# Shaping a nanobody against Naegleria replication factor A protein 3

Let's start with an aspartate. It sits in a loop of our target, replication factor A protein 3 from Naegleria, and our nanobody begins with a cluster of serines gathered around it.

Here is the target: MNAEPVQQHQLLSHPYINGSTIPNYIGKDVTLIGNCASDVNGDTFAVLASDSSMITVYSNNIFNATMDELVMVRGQVESVGDGSFAIRANYIHRIPSSQVFDRNVFNEFINLAETSFRHLFYE

And here is the starting nanobody: QVQLQESGGGLVQAGGSLRLSCAVSGITSNNYDAYWYRQAPGKQRELVAIISSSGSTYYADSAKGRFTISRDNTKNTVYLQMDNLKPEDTAVYYCNALYRRAQYWGQGTQVTVSS

Predicted complex (target, then binder):
Amino acid sequence: MNAEPVQQHQLLSHPYINGSTIPNYIGKDVTLIGNCASDVNGDTFAVLASDSSMITVYSNNIFNATMDELVMVRGQVESVGDGSFAIRANYIHRIPSSQVFDRNVFNEFINLAETSFRHLFYE
Amino acid sequence: QVQLQESGGGLVQAGGSLRLSCAVSGITSNNYDAYWYRQAPGKQRELVAIISSSGSTYYADSAKGRFTISRDNTKNTVYLQMDNLKPEDTAVYYCNALYRRAQYWGQGTQVTVSS
């Protein structure tokens, strides 16, 4: 049938991002983990990413975000037209406060995965 | 046109206080979230404080207990009261607002804390 290619360099189908890496993914699906950083205003709220950048999230579903809640957002990156970026979410999940999340360690992971070790995670 | 203009920066000795102001124009309601960021030379910009449209606040660990964000909706102005300033607080401070799916930034105001 086929000499099945064993690996398809999609070890992570939705790359984890922060503000420094999101520009690499315009039009592509990503995962953002961070804290809610605004009230929900219509279909829009903001997430504080691991590098302290603020990323706007658009959602078509009702999502009752609470300030400082840790969330995981999956969706497609859009350019906002003022040099900033947003994620049009198709999935948002609250991460329970019982889970430990170290923002600095996670930010270092993102940066390493995008630079020195990209082949191990995304390619 | 949404515009943000910071003021109130300057030179202050350690232990002193400053109050920064962010005058917001082009938004006639209080339907925006506001933020203070800072950026020291050679460092990434970091969040300092948040005040939401509903008045909820959040502070970065470096700011807790020393800084207070507030807003005066009648003047459409957001404030950052900075007390017990340290040399590590030296940075350009930026105001930011989230309104109708867009972020708006001020030009920044320099804060310099001498020892």

Every structure and binding outcome you will see is computed, not measured. Numbering runs sequentially along each chain, with no antibody scheme.

That aspartate is target D39, hydrogen-bonded to binder S52, S53 and S54 in CDR2. Beside it, the target offers nonpolar surface at A37, M54 and M67, met by binder Y35, Y37 and I50. From CDR3, R101 forms a salt bridge with target D43. In each round, a script makes replacements in the parent sequence, the best design so far.

## 1. Y35H + S52I

With Y35H + S52I present, the binder's predicted hold loosens sharply, and no reliable pose emerges. In the parent, Y35 of CDR1 hydrogen-bonds to the backbone of target A37 and rests against A37 and M54. Histidine is shorter, and isoleucine lacks the hydroxyl that binder S52 offers D39. Either could matter. We keep the parent.

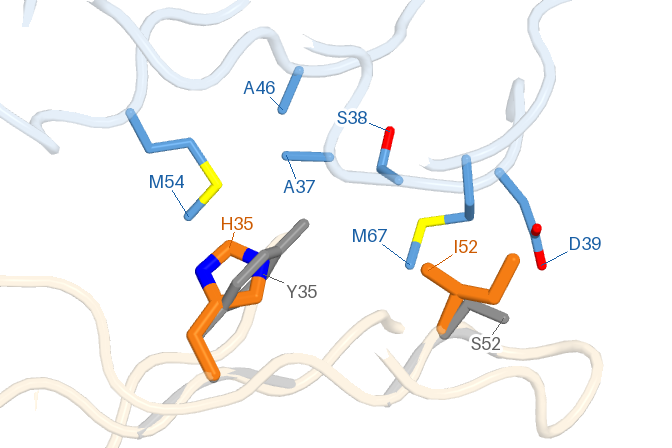
Y35H + S52I overlaid on the parent's pose near target A37, D39 and M54, with old side chains gray, new ones orange and target residues blue. Dashes in these pictures mark polar contacts in a single prediction; the description keeps to bonds found in a majority of the models.

## 2. S54H + R101F

The S54H + R101F variant is predicted to bind far less tightly, with no dependable placement. Histidine may crowd the spot where binder S54 meets target D39. Phenylalanine could still lie against target Y58, as arginine does, but it has no charge for D43. Both replacements are dropped.

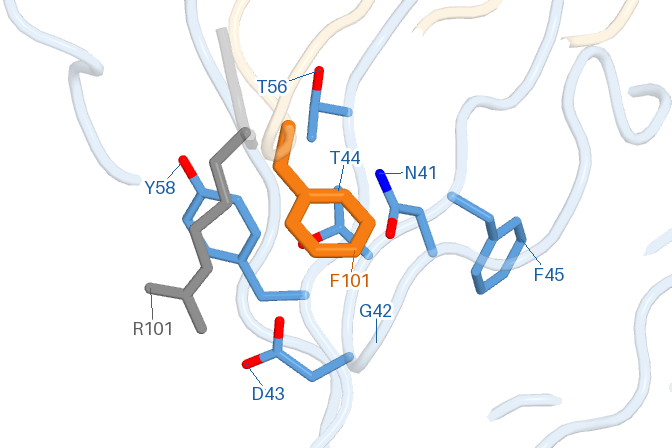
R101F overlaid on the parent's pose, beside target D43, T44 and Y58.

## 3. S52P + R101Y

Put simply, S52P + R101Y is expected to make the binder stick less tightly, and its pose is uncertain. Proline cannot donate a hydrogen bond to target D39, and tyrosine, although polar, cannot form the salt bridge to D43. The parent stays.

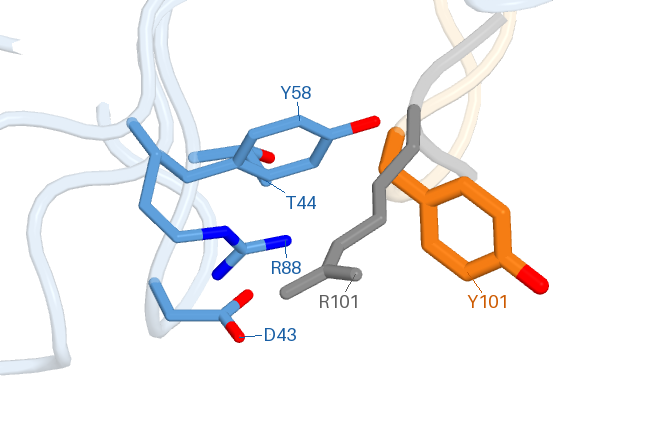
R101Y with target D43, T44, Y58 and R88.

## 4. S52F + R101M

Our calculations indicate that S52F + R101M strongly disfavors complex formation, without settling on a pose. Methionine mimics arginine's flexible stem but not its charged tip, while phenylalanine swaps a hydroxyl for a bulky ring. I suspect the target's D39 and D43 both lose their partners. Neither replacement is kept.

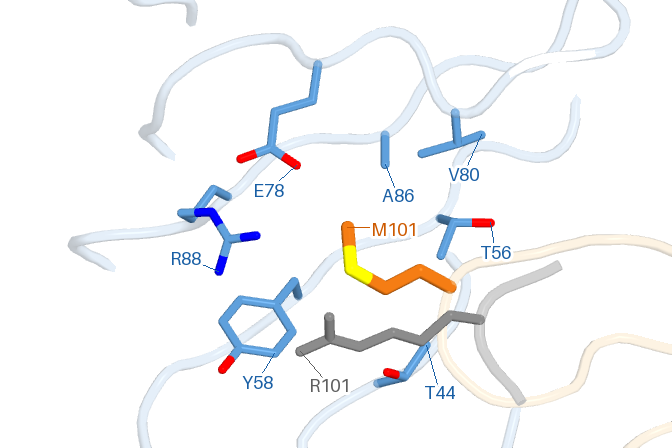
R101M with target T44, T56, Y58 and V80.

## 5. I50M + L98G

Given I50M + L98G, the modelled grip weakens, and the geometry is in doubt. Binder I50, in CDR2, nestles against target A37 and M67, where flexible methionine may fit less snugly. L98, in CDR3, only grazes target S38, A46 and T56, but glycine could slacken the loop. We stay with the parent.

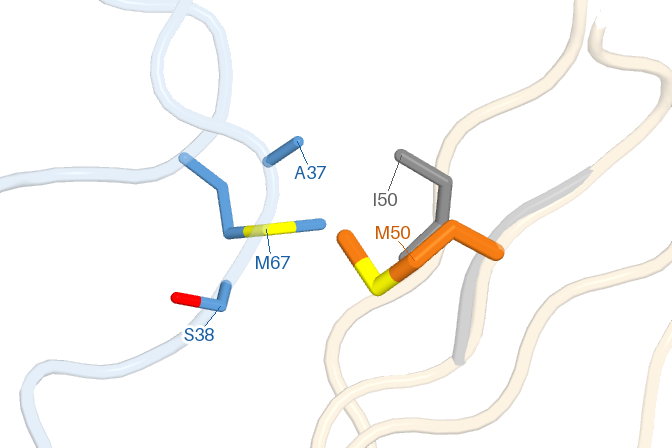
I50M overlaid on the parent's pose, near target A37, S38 and M67.

## 6. Y35Q + S53E

The Y35Q + S53E binder has much weaker predicted affinity and no trustworthy pose. Glutamine gives up the ring that covers target A37 and M54. Glutamate puts a negative charge where binder S53 hydrogen-bonds to target D39, so repulsion is plausible. The pair is discarded.

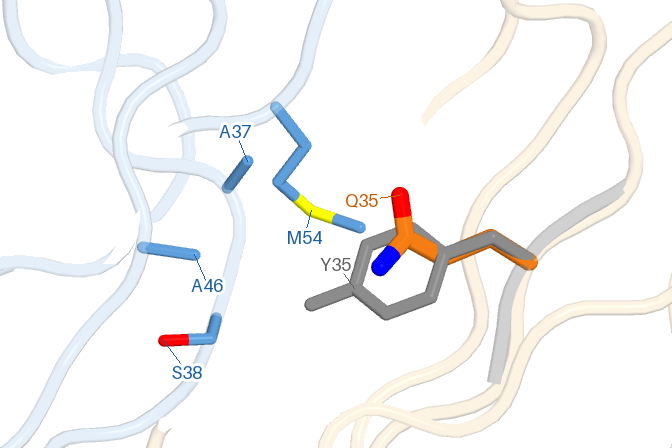
Y35Q overlaid on the parent's pose, near target A37, A46 and M54.

## 7. N31S + Y58R

In short, N31S + Y58R is predicted to make the binder stick more tightly. Position 31, in CDR1, has no stable contact before or after. At binder position 58, in CDR2, tyrosine merely leans on target D68, whereas arginine forms a salt bridge with it and also lies against M67. That charge pairing is the likelier explanation, though we haven't isolated it. Meanwhile, binder R101 trades its hydrogen bond to target T44 for contact with T56. This becomes the parent sequence.

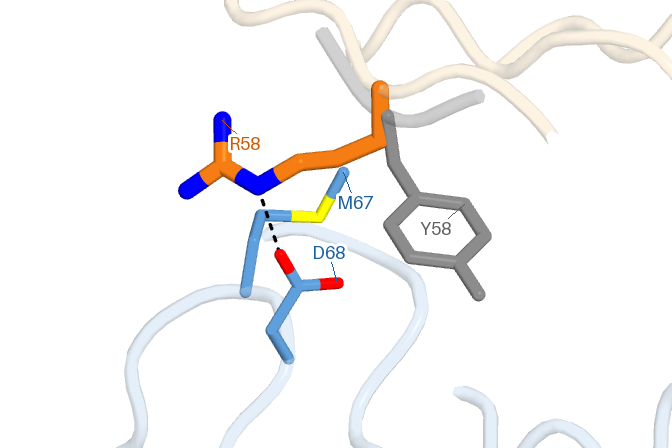
Y58R with target M67 and D68.

## 8. I50V + Y104Q

By our calculations, I50V + Y104Q works heavily against the complex, leaving no convincing pose. Valine is a carbon shorter than isoleucine and may leave a gap at target A37 and M67. Binder Y104, in CDR3, only brushes target D82, so the contacts hardly explain so large a change. The parent stands.

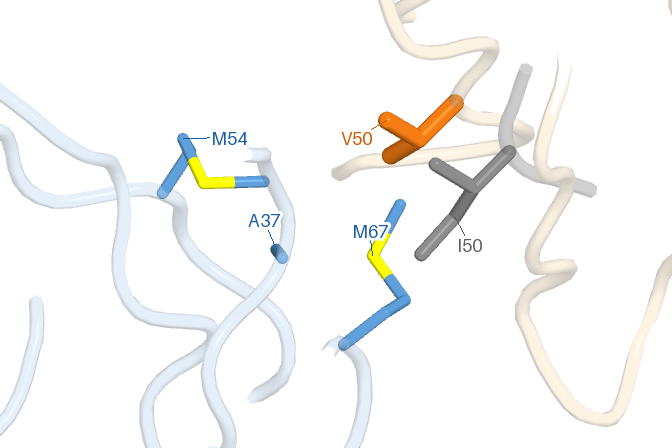
I50V with target A37, M54 and M67.

## 9. Y35W + S52T

With Y35W + S52T in place, the predicted hold tightens greatly. Tryptophan keeps tyrosine's hydrogen bond to the backbone of target A37 and its contact with M54, and the larger ring also reaches A46. Threonine keeps the hydrogen bond to D39 and, with its extra methyl group, now presses against S38, D39 and M67.

Around them, binder D33 gains a hydrogen bond to the D39 backbone, and framework residues Y37 and L47 settle onto target M54. Notice that both replacements add surface while preserving a polar contact, which is probably why they suit the site. Both go forward.

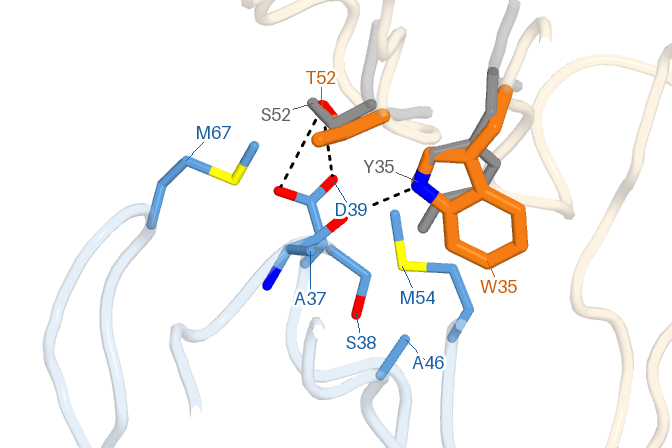
Y35W + S52T with target A37, S38, D39, A46, M54 and M67.

## 10. W35Y + R58Y

The W35Y + R58Y variant is computed to bind far more weakly. Tyrosine at 35 still bonds to the backbone of target A37 but no longer reaches A46. Tyrosine at binder 58 touches M67 and D68 without the salt bridge. Because T52 is still present, W35, R58 or both evidently contribute in their own right. We keep them.

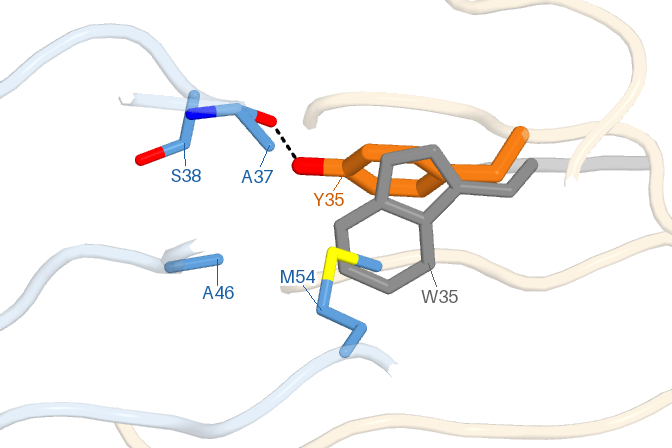
W35Y with target A37, S38, A46 and M54.

## 11. S31N + A102L

Simply put, S31N + A102L improves the predicted binding. The restored asparagine only skims target N41. In CDR3, alanine at 102 scarcely reaches target V80, while leucine sits against it. That hydrophobic contact seems the likelier source of the gain, which comes even as binder Y37, L47 and I50 lose their packing on target M54. This is our new parent.

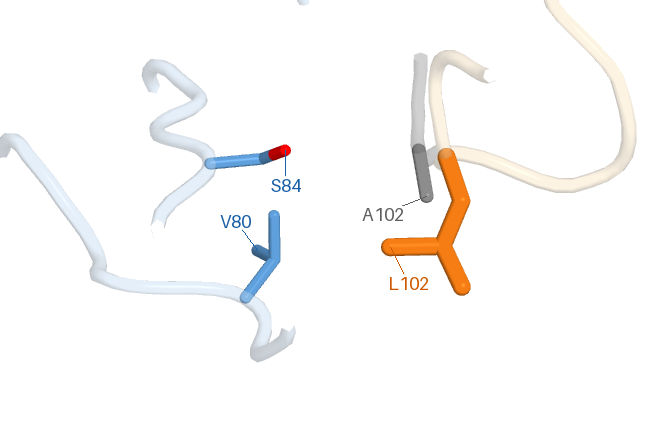
A102L with target V80 and S84.

## 12. D33G + R101L

The calculations show D33G + R101L strongly disfavoring the complex. Binder D33, in CDR1, lies close to the like charge of target D39, yet it touches S38 and hydrogen-bonds to N41 and the D39 backbone. Glycine does none of this. Leucine at 101 keeps contact with target Y58 but loses D43 and T44, and binder W35 slips from A37 and A46. Any relief of repulsion appears outweighed, so the parent remains.

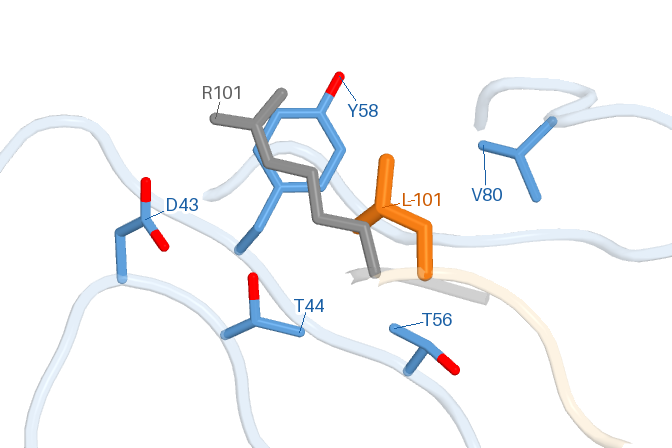
R101L with target D43, T44, T56 and Y58.

## 13. T52F + S54G

Once T52F + S54G is present, the expected hold loosens drastically, and no pose can be trusted. Both replacements remove hydroxyls that bond to target D39, and the ring may be too large for threonine's niche beside S38 and M67. We take neither.

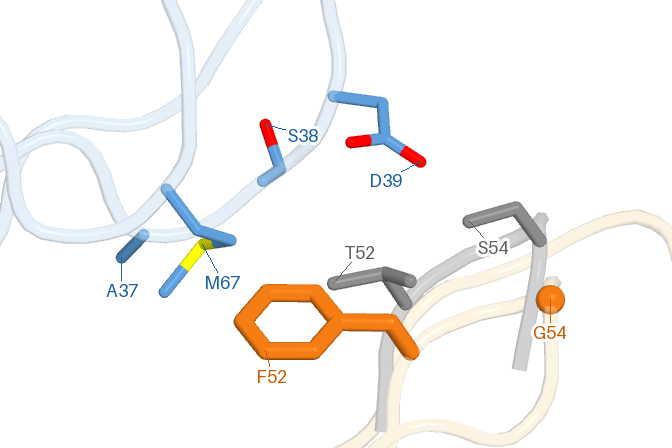
T52F + S54G with target A37, S38, D39 and M67.

## 14. I50L + R101S

The I50L + R101S variant binds less tightly in the prediction. Leucine touches target A37 and M67 just as isoleucine does. Serine contacts target Y58, adding a hydrogen bond through its own backbone, but gives up the D43 salt bridge, which I take to be the likelier cost. Binder D33 and S53 also let go of target N41. The parent is unchanged.

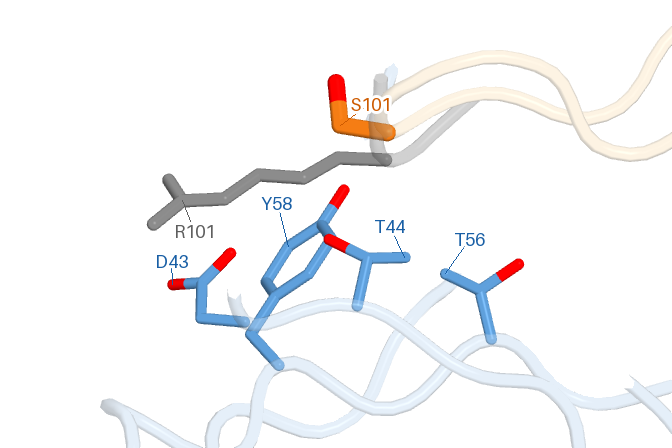
R101S with target D43, T44, T56 and Y58.

## 15. N31S + Q103N

In a word, N31S + Q103N makes the modelled binding much weaker. Position 31 skims target N41 either way. Binder Q103, in CDR3, hydrogen-bonds to target T56 and the M54 backbone, and rests on M54. Asparagine, a carbon shorter, keeps only the T56 bond, so reach probably matters. Binder W35 also loses its bond to A37. We retain the parent.

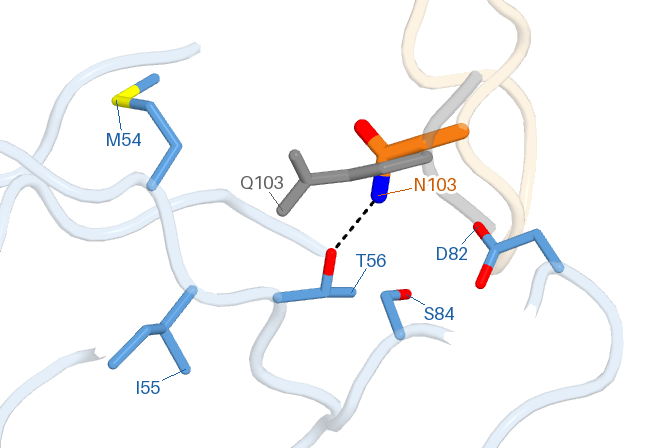
Q103N with target M54, I55 and T56.

## 16. S54Y + Q103R

Our calculations suggest that S54Y + Q103R greatly hinders complex formation, though the pose is unresolved. Tyrosine carries its hydroxyl much farther out than serine, perhaps overshooting target D39. Arginine is longer than glutamine and its tip cannot accept hydrogen bonds, a possible mismatch at target M54 and T56. Both are set aside.

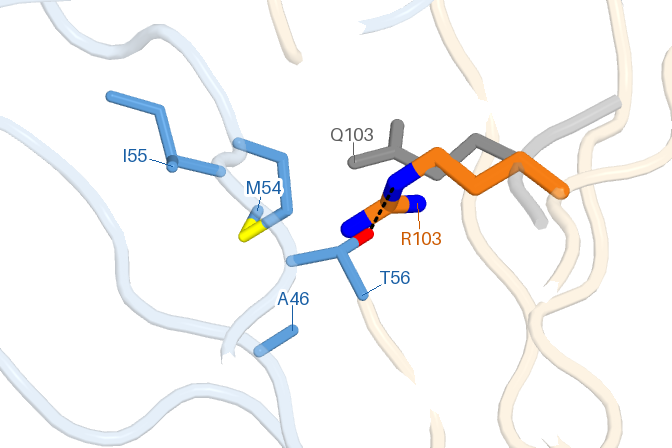
Q103R with target A46, M54, I55 and T56.

## 17. R58F + L98F

With R58F + L98F, the predicted grip slackens markedly. Phenylalanine at binder 58 touches target M67 and D68 but forfeits the salt bridge. L98 by now lies against target T44, F45, A46 and T56, and phenylalanine adds S38. Yet hydrogen bonds to target N41 disappear, as does binder Q103's packing on M54, so the ring may be wedging its neighbors away. The parent stays.

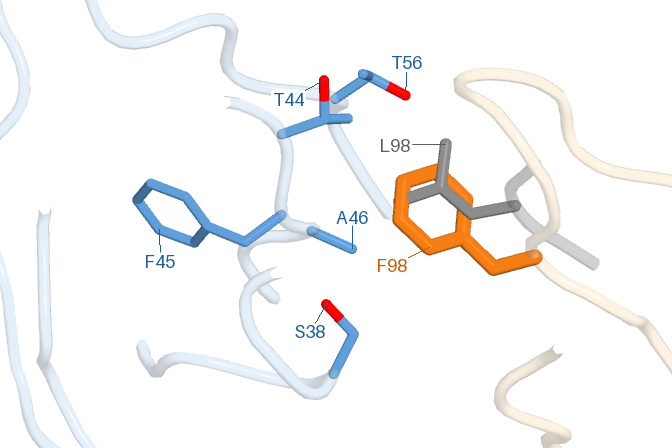
L98F with target S38, T44, F45, A46 and T56.

## 18. D33F + T52H

The D33F + T52H variant is predicted to bind far less tightly. Phenylalanine abandons the hydrogen bonds to target D39 and N41 and spreads over A37, S38, A46 and M54. Histidine bonds to the A37 backbone instead of D39. Binder W35 loses its A37 bond and A46 contact, as though the new rings were competing for its place. We keep the parent.

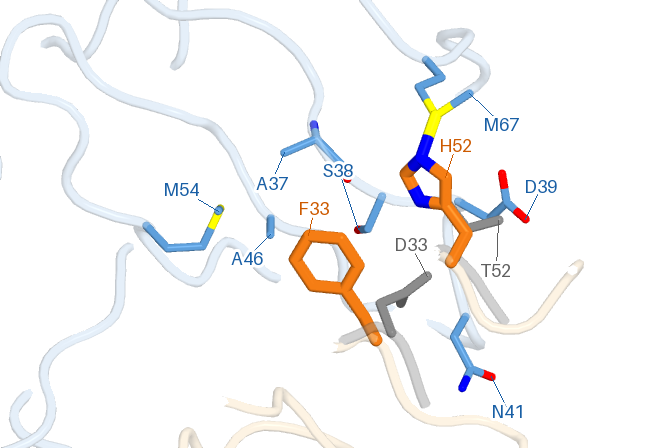
D33F + T52H with target A37, S38, D39, N41, A46 and M54.

## What this target wants

The best design comes from round 11 and carries Y35W + S52T + Y58R + A102L. It is predicted to bind far better than the start, with a confidently modelled interface.

Here is its sequence: QVQLQESGGGLVQAGGSLRLSCAVSGITSNNYDAWWYRQAPGKQRELVAIITSSGSTRYADSAKGRFTISRDNTKNTVYLQMDNLKPEDTAVYYCNALYRRLQYWGQGTQVTVSS

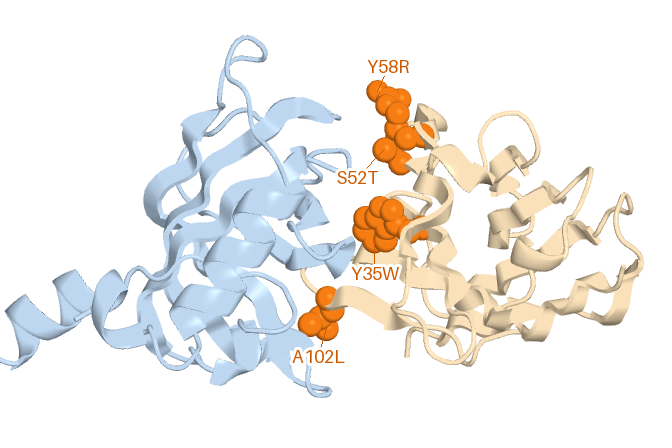
The whole final complex, with the target pale blue, the binder pale orange and side chains that differ from the start as orange spheres.

Since replacements came in pairs, these preferences are inferences. The predictions favor small hydroxyl side chains around target D39, with threonine at binder 52 and serines at 53 and 54, supported by the hydrogen bonds of binder D33. They favor arginines at binder 58 and 101, facing target D68 and D43.

For the nonpolar surface, they favor tryptophan at binder 35 over target A46 and M54, isoleucine at 50 against A37 and M67, and leucines at 98 and 102 against the target's T44–A46 strand and V80. Glutamine at binder 103 has the reach for target M54 and T56.

What they disfavor is bulk or added negative charge around target D39, neutral substitutes for either arginine, smaller side chains at binder 35 or 103, and extra rings that displace existing hydrogen bonds.